# Side-chain swaps in a minibinder against Pichia Sen15

The target was a tRNA-splicing endonuclease subunit Sen15 domain-containing protein from Pichia, possibly a single domain of it.

Target sequence: MLNTLGLANKVKLHLTYSVIWSNITTVVVDQPTKHAAQNEKLEQFGSGVATPTSKTYVLKGENPKSGEVEYVLAISGRKKLTLENLDLLFKGIEEAEHKQFESIDKILMAIVDSDGSILFYYVHRGVKNVNS

Starting minibinder: QSYNNYLILLRVELDGKRYAALEFEYDDRTWLQVGIASDNPDEPEPLGFYVFEDGKLKVIGANASEELIERLAKAFERVLNQ

This is the structural model for those sequences.
Amino acid sequence: MLNTLGLANKVKLHLTYSVIWSNITTVVVDQPTKHAAQNEKLEQFGSGVATPTSKTYVLKGENPKSGEVEYVLAISGRKKLTLENLDLLFKGIEEAEHKQFESIDKILMAIVDSDGSILFYYVHRGVKNVNS
Amino acid sequence: QSYNNYLILLRVELDGKRYAALEFEYDDRTWLQVGIASDNPDEPEPLGFYVFEDGKLKVIGANASEELIERLAKAFERVLNQ
């Protein structure tokens, strides 16, 4: 999992009351894998291991500055991400939202530091964007 | 050749404004996606894309003034070269 519901809710409150976003909902991105089915009895340890359940909680809301619906990933400042993690996240959002392949081109990262501060940074999709 | 598969978020500050670069490895090159980092999300477009080679950042694409793009290149070069 890339985050927890608690972390997502912290960012949701900030976006709602400090940044004044509207209509914020939580999209659950569930990535069931072969490892999830096979490893159900083998490993009970949480993060850092391919576990049977991998849920990421993505916020969806209206940004008053862009006038658009945007997706927000709340993550810890200590969380390590890979290009594969991001690619799978974009695909998972498209699947959960019943959207077409590559219809989502960016996500807003909300990076939560240990002191509770939040830093926002837009990540544009993938290897294709880099090659263009 | 790089074995770093993790995305690295680099941060700099210029004139009291915060910027970040998402560093990643692709095709044996180090790339940076550079943008504004703030406590109020209001700039969705990336400021630029850079490639790091031979201790230098080269601009591949930019959506900001030439002055800002050059200042950001120098700031992130210092971070990358340490």
């Amino acid at each position: 999992m890339l985050n927890t519901l608690g972390l997502a809710n912290k960012v949701k409150l900030h976006l709602t009351y400090s940044v004044i976003w509207s209509n914020i909902t939580t999209v659950v991105v569930d990535q069931p894998t072969k490892h999830a089915a096979q490893n159900e009895k083998l490993e009970q340890f949480g993060s850092g291991v391919a576990t049977p359940t991998s849920k990421t909680y993505v916020l969806k809301g209206e940004n008053p500055k862009s006038g658009e619906v945007e997706y927000v990933l709340a993550i810890s400042g200590r969380k390590k991400l890979t290009l594969e993690n991001l690619d799978l996240l974009f695909k998972g959002i498209e699947e959960a939202e019943h959207k077409q392949f590559e219809s989502i081109d960016k996500i807003l990262m909300a990076i939560v530091d240990s002191d509770g501060s939040i830093l926002f940074y837009y990540v544009h999709r993938g290897v294709k964007n880099v090659n263009s | 050749q790089s074995y770093n598969n993790y995305l690295i978020l680099l941060r700099v500050e210029l004139d009291g404004k915060r910027y970040a670069a998402l560093e990643f490895e692709y095709d044996d090159r180090t790339w940076l996606q550079v943008g504004i980092a703030s406590d109020n999300p209001d700039e969705p477009e990336p400021l630029g894309f850079y490639v790091f080679e031979d201790g230098k950042l080269k601009v591949i694409g930019a959506n900001a003034s030439e002055e800002l793009i050059e200042r950001l290149a120098k700031a992130f070069e210092r971070v990358l070269n340490q």

Every structure and effect on binding described here was computed, not measured.

## Trial 1: Leu7Ile

The binder's loop residue Leu7 formed a backbone hydrogen bond with target Leu81 and packed against target Leu81, Thr82, Leu83 and Leu86. Leu7Ile was predicted to help binding and became the baseline for subsequent trials. Isoleucine kept the same partners, so the contacts did not explain the gain.

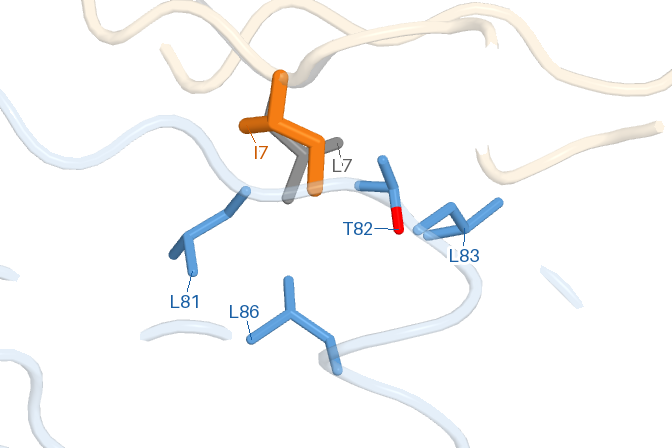
Leu7Ile, with the old side chain gray, the new one orange, and target Leu81, Thr82, Leu83 and Leu86 blue. Only one of the repeated predictions is pictured each time, with dashes for its possible hydrogen bonds; the text follows the consensus of the predictions, so the two can differ.

## Trial 2: Gln33Phe

On the binder's third strand, Gln33 hydrogen-bonded with target Tyr121 and His124. Prediction placed Gln33Phe far below the baseline. No reliable complex emerged, perhaps because a bulky ring cannot replace an amide's hydrogen bonding.

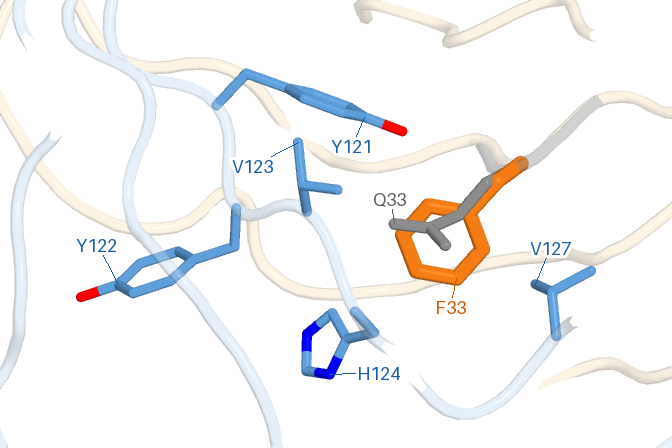
Gln33Phe near target Tyr121, Tyr122, Val123 and His124.

## Trial 3: Leu22His and Trp31Tyr

Binder Leu22, on the second strand, lay against target Tyr121 and Val123, while binder Trp31, on the third, met target Val127. Modeled together, the swaps appeared to impair binding severely. His22 added hydrogen bonds to target Tyr121, but Tyr31 held no lasting contact, and binder Ile7 lost target Thr82. Weaker hydrophobic packing was a plausible cause, though neither swap was isolated.

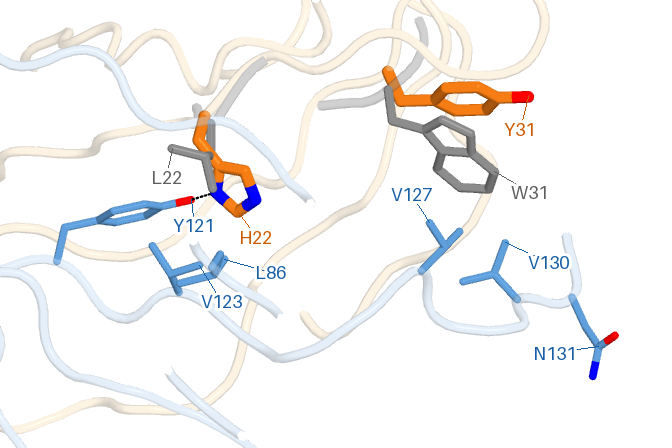
Leu22His and Trp31Tyr with target Tyr121, Val123 and Val127.

## Trial 4: Ala21Tyr

Ala21, on the binder's second strand, only grazed target Tyr121. Ala21Tyr seemed to hurt predicted binding badly. The binder could not be placed reliably, possibly because the ring disturbed its own packing.

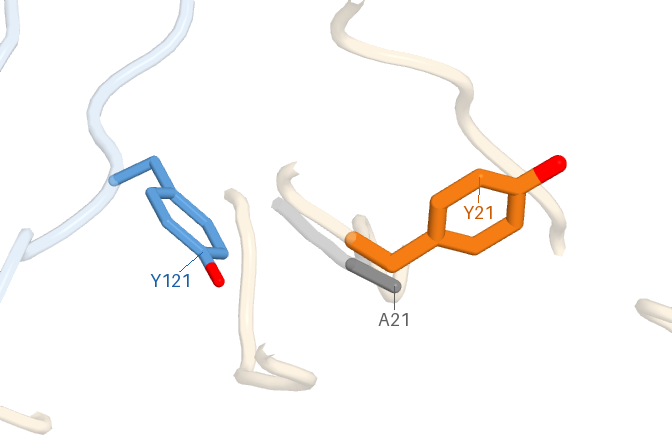
Ala21Tyr beside target Tyr121.

## Trial 5: Pro44Ala

Binder Pro44, in a loop, touched target Lys106 and Tyr122, and its backbone hydrogen-bonded to target His124. Pro44Ala was predicted to outperform the baseline and replaced it. Alanine rested on target Phe120 and Tyr122 instead. Binder Leu22 gained a backbone hydrogen bond to target Tyr121, and binder Gln33 reached target Val123 and the Tyr122 backbone. The small residue may have let the loop and strands settle more closely.

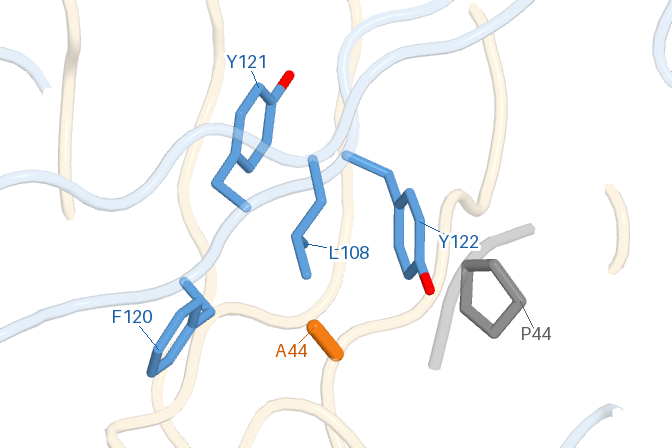
Pro44Ala with target Leu108, Phe120, Tyr121 and Tyr122.

## Trial 6: Ala44Lys

The binder's new Ala44 sat against target Phe120 and Tyr122. In the model, Ala44Lys appeared to weaken binding greatly. Lysine formed salt bridges with target Glu68 and Glu70 and a hydrogen bond to Ser66, but left Phe120, while binder Phe24, Gln33 and Ala37 each lost packing. Exposed charge pairs probably could not repay the poorer fit.

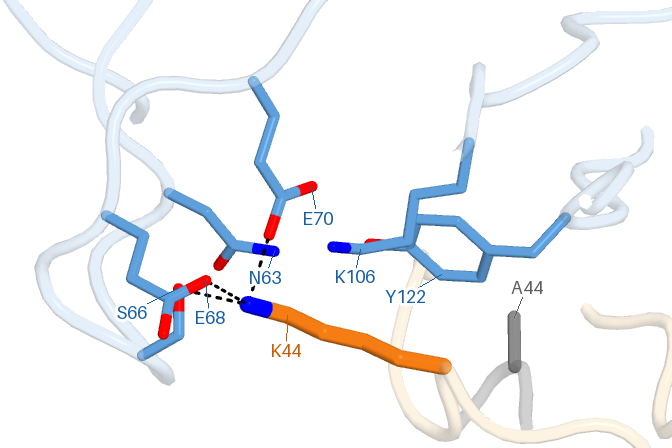
Ala44Lys with target Ser66, Glu68, Glu70, Lys106 and Tyr122.

## Trial 7: Phe49Asn

Phe49, on the binder's fourth strand, contacted target Val127. Phe49Asn seemed not to matter for predicted binding and was not kept. Asparagine touched target Val130 instead, and binder Gln33 lost some contacts, yet the ring was apparently dispensable.

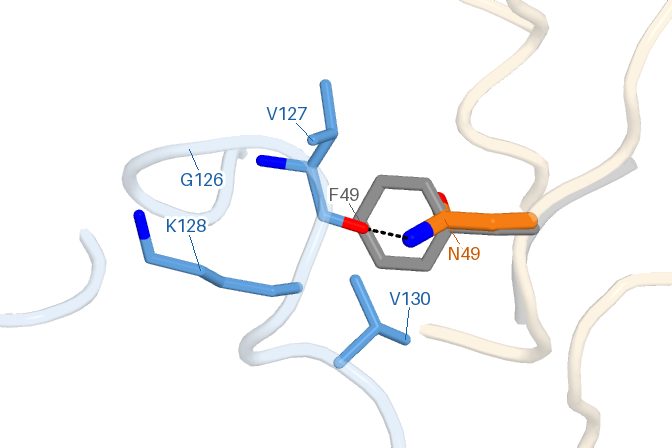
Phe49Asn near target Val127 and Val130.

## Trial 8: Phe24Tyr and Ala44Pro

Binder Phe24, on the second strand, spanned target Leu83 and Val127, and binder Ala44 met target Phe120 and Tyr122. The pair fell far below the baseline in predicted binding. Tyr24 lost target Val127, while Pro44 resumed its original contacts and left target Phe120. Undoing the gain from trial 5 probably contributed, and the hydroxyl's share could not be separated.

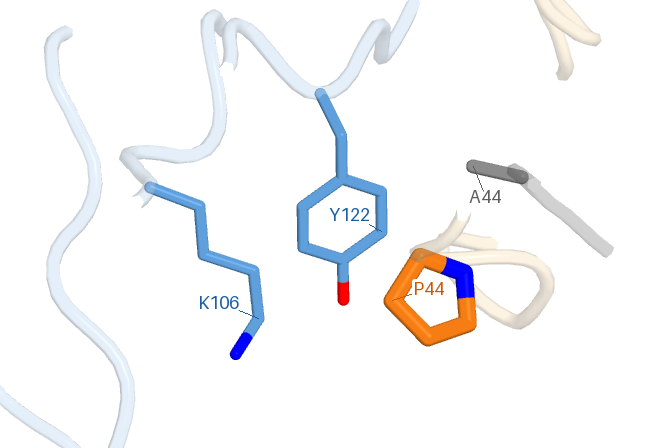
Ala44Pro with target Lys106 and Tyr122.

## Trial 9: Asp39Leu

The binder's loop residue Asp39 skirted target His14, Ile118, Leu119 and Phe120. As modeled, Asp39Leu left binding essentially unaffected, and the baseline stood. Leucine packed against target Leu119, a contact perhaps too peripheral to add much.

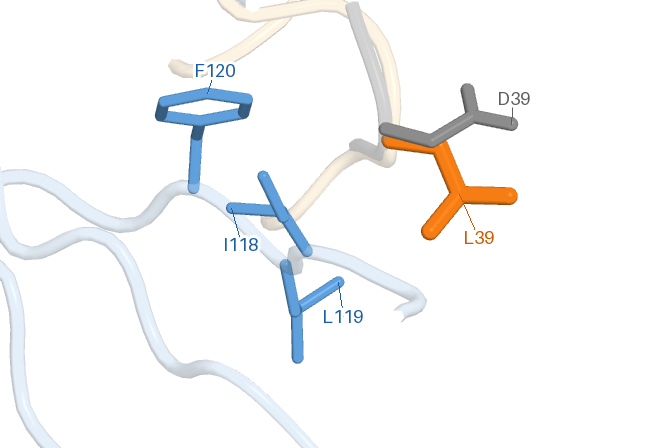
Asp39Leu beside target Ile118, Leu119 and Phe120.

## Trial 10: Ala21Phe

Binder Ala21 had only marginal contact with target Tyr121. Ala21Phe was predicted to hurt binding severely. As with tyrosine, no dependable complex emerged, which pointed to the ring's bulk rather than the hydroxyl.

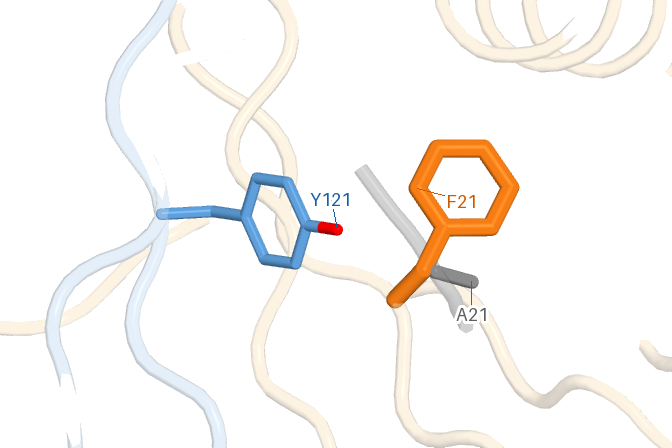
Ala21Phe beside target Tyr121.

## Trial 11: Ser38Gly

In a binder loop, Ser38 shared a backbone hydrogen bond with target Phe120. Prediction put Ser38Gly below the baseline. The bond survived and binder Pro41 even gained packing, so the contacts offered no explanation. Glycine may have made the loop too flexible.

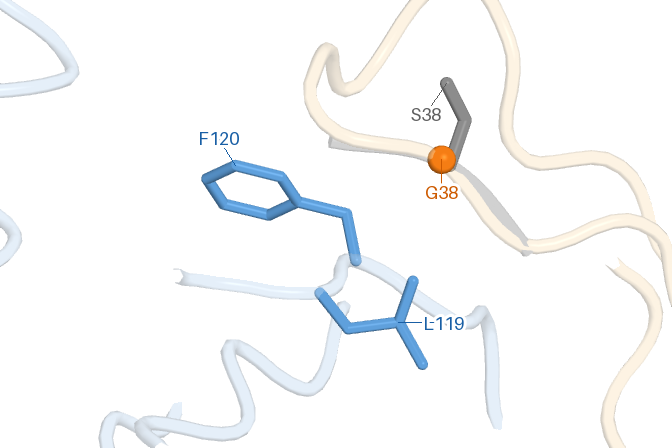
Ser38Gly with target Leu119 and Phe120.

## Trial 12: Tyr6Glu

Binder Tyr6, in the N-terminal loop, leaned on target Lys80 and Thr82. Modeled binding appeared about the same with Tyr6Glu, which was set aside. Glutamate formed a salt bridge with target Lys80, and binder Asn5 picked up target Thr82 and Leu83, plausibly offsetting the lost ring.

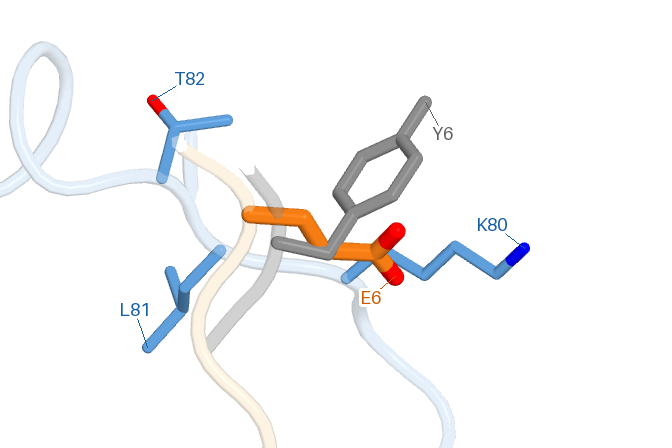
Tyr6Glu with target Lys80, Leu81 and Thr82.

## Trial 13: Ala44Gly

The methyl group of binder Ala44 lay by target Phe120 and Tyr122. Ala44Gly seemed to hurt predicted binding greatly. Glycine scarcely reached target Tyr122, and both binder Leu22's backbone bond and binder Ala37's packing to target Tyr121 disappeared. Of the residues tried here, only alanine packed against target Phe120, suggesting that the site suited a small side chain but still needed one.

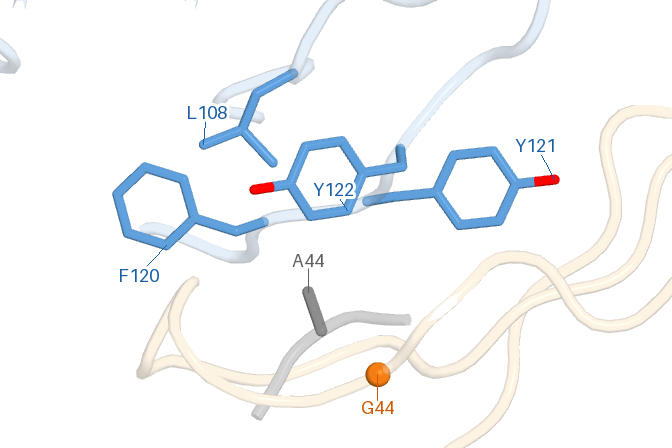
Ala44Gly with target Phe120, Tyr121 and Tyr122.

## Trial 14: Arg18Val and Leu22Tyr

On the binder's second strand, Arg18 brushed target Leu119, while Leu22 packed against target Tyr121 and Val123 and made a backbone hydrogen bond to Tyr121. The pair was predicted to fall far short of the baseline. No trustworthy pose was found. A polar ring at position 22 may have fitted poorly, as in trial 3, but both trials included a second swap.

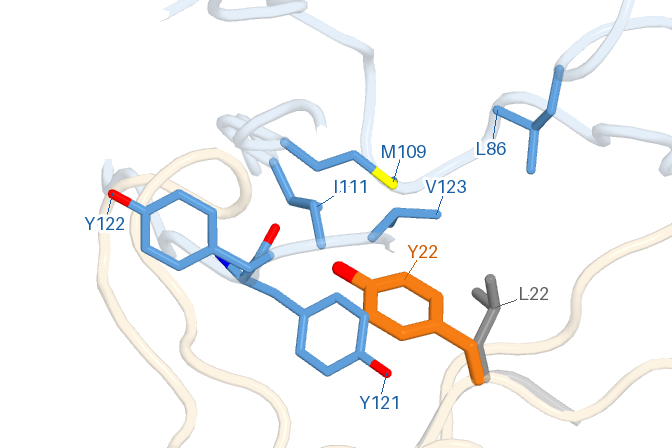
Leu22Tyr near target Leu86, Ile111, Tyr121 and Val123.

## Trial 15: Asp42Gln and Pro46Ile

The binder's loop residue Asp42 touched target Lys65 and hydrogen-bonded to it through the backbone, while binder Pro46, on the fourth strand, met target Tyr122 and His124. Modeled together, the swaps appeared to enhance binding, and both entered the baseline. Gln42 added a hydrogen bond to the target's Val19 backbone and packing on its Pro64. Ile46 reached target Lys106, and binder Gln33 gained a hydrogen bond to target Tyr121. The longer reach of either side chain could have helped.

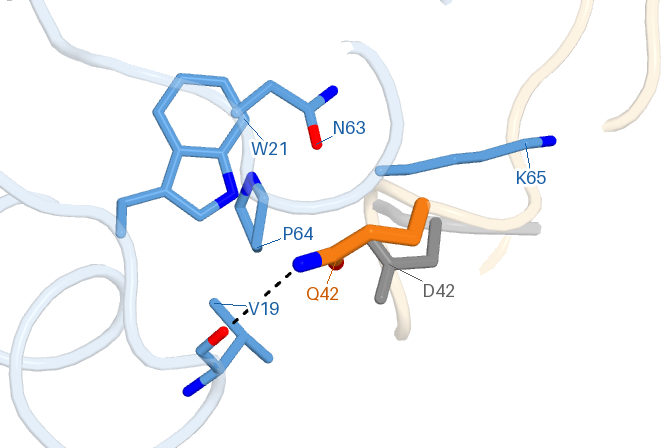
Asp42Gln with target Val19, Pro64 and Lys65.

## Trial 16: Pro41Trp

Binder Pro41, in a loop, nestled against target Val19, Trp21 and Phe120. Pro41Trp was predicted to hurt binding badly. Tryptophan left target Val19 for Asn63, Pro64 and Lys65, and binder Gln42 lost its Val19 hydrogen bond and its packing. The large ring probably crowded out its neighbor.

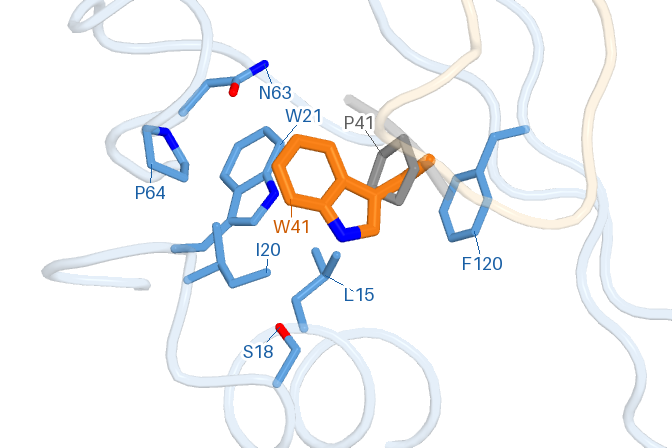
Pro41Trp with target Trp21, Asn63, Pro64 and Phe120.

## Trial 17: Glu25Pro

Glu25, on the binder's second strand, hardly touched target Leu83. Prediction placed Glu25Pro roughly level with the baseline, so it was not adopted. Proline packed against target Leu83, apparently adding little.

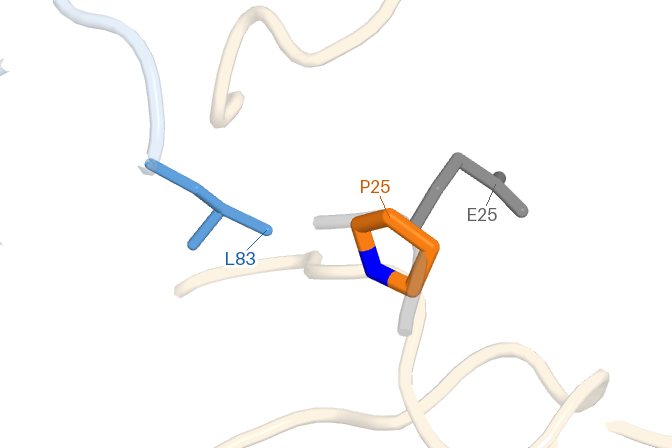
Glu25Pro beside target Leu83.

## Trial 18: Ile46Glu

Binder Ile46 lay against target Lys106, Tyr122 and His124. In the model, Ile46Glu appeared to leave binding about the same, and isoleucine stayed. Glutamate kept target Tyr122 and formed a salt bridge with Lys106. This may have balanced its lost packing on target His124 and the loss of a hydrogen bond from binder Gln33 to target Tyr121.

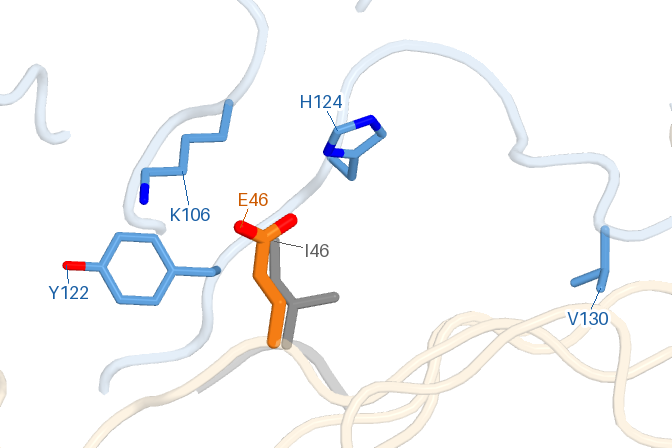
Ile46Glu with target Lys106, Tyr122 and His124.

## The resulting design

The best design came from trial 15 and carried Leu7Ile, Asp42Gln, Pro44Ala and Pro46Ile. Its predicted binding was far better than the starting design's, and its interface was modeled with confidence.

Final sequence: QSYNNYIILLRVELDGKRYAALEFEYDDRTWLQVGIASDNPQEAEILGFYVFEDGKLKVIGANASEELIERLAKAFERVLNQ

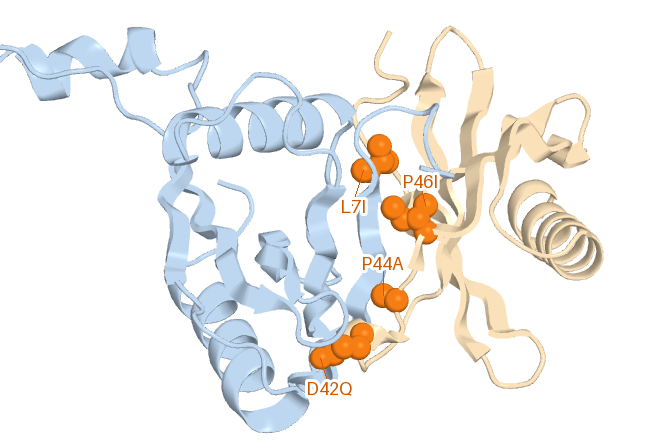
The final complex, with the target pale blue, the binder pale orange, and side chains that differ from the start as orange spheres.

## What this target wants

The predictions favored a binder that followed the target strand from Leu119 to His124, held by backbone hydrogen bonds from binder Leu22, Gln33 and Ser38. They favored glutamine at binder position 33 and isoleucine at 7, against target Leu81, Leu83 and Leu86. Binder Leu22, Phe24 and Trp31 covered target Val123 and Val127, and were best retained, although none was tested alone.

In the binder's loop, the models preferred serine at 38, a compact proline at 41 and alanine at 44, all engaging target Phe120. Glutamine at 42 and isoleucine at 46 were favored as a pair, though glutamate served about equally at 46. Binder positions 6, 25, 39 and 49 tolerated the swaps tried.

The predictions argued against aromatic rings at binder positions 21, 33 and 41, glycine at 38 or 44, and lysine or proline at 44. New salt bridges brought no predicted gain, and the models generally favored modest side chains that preserved the packing around them.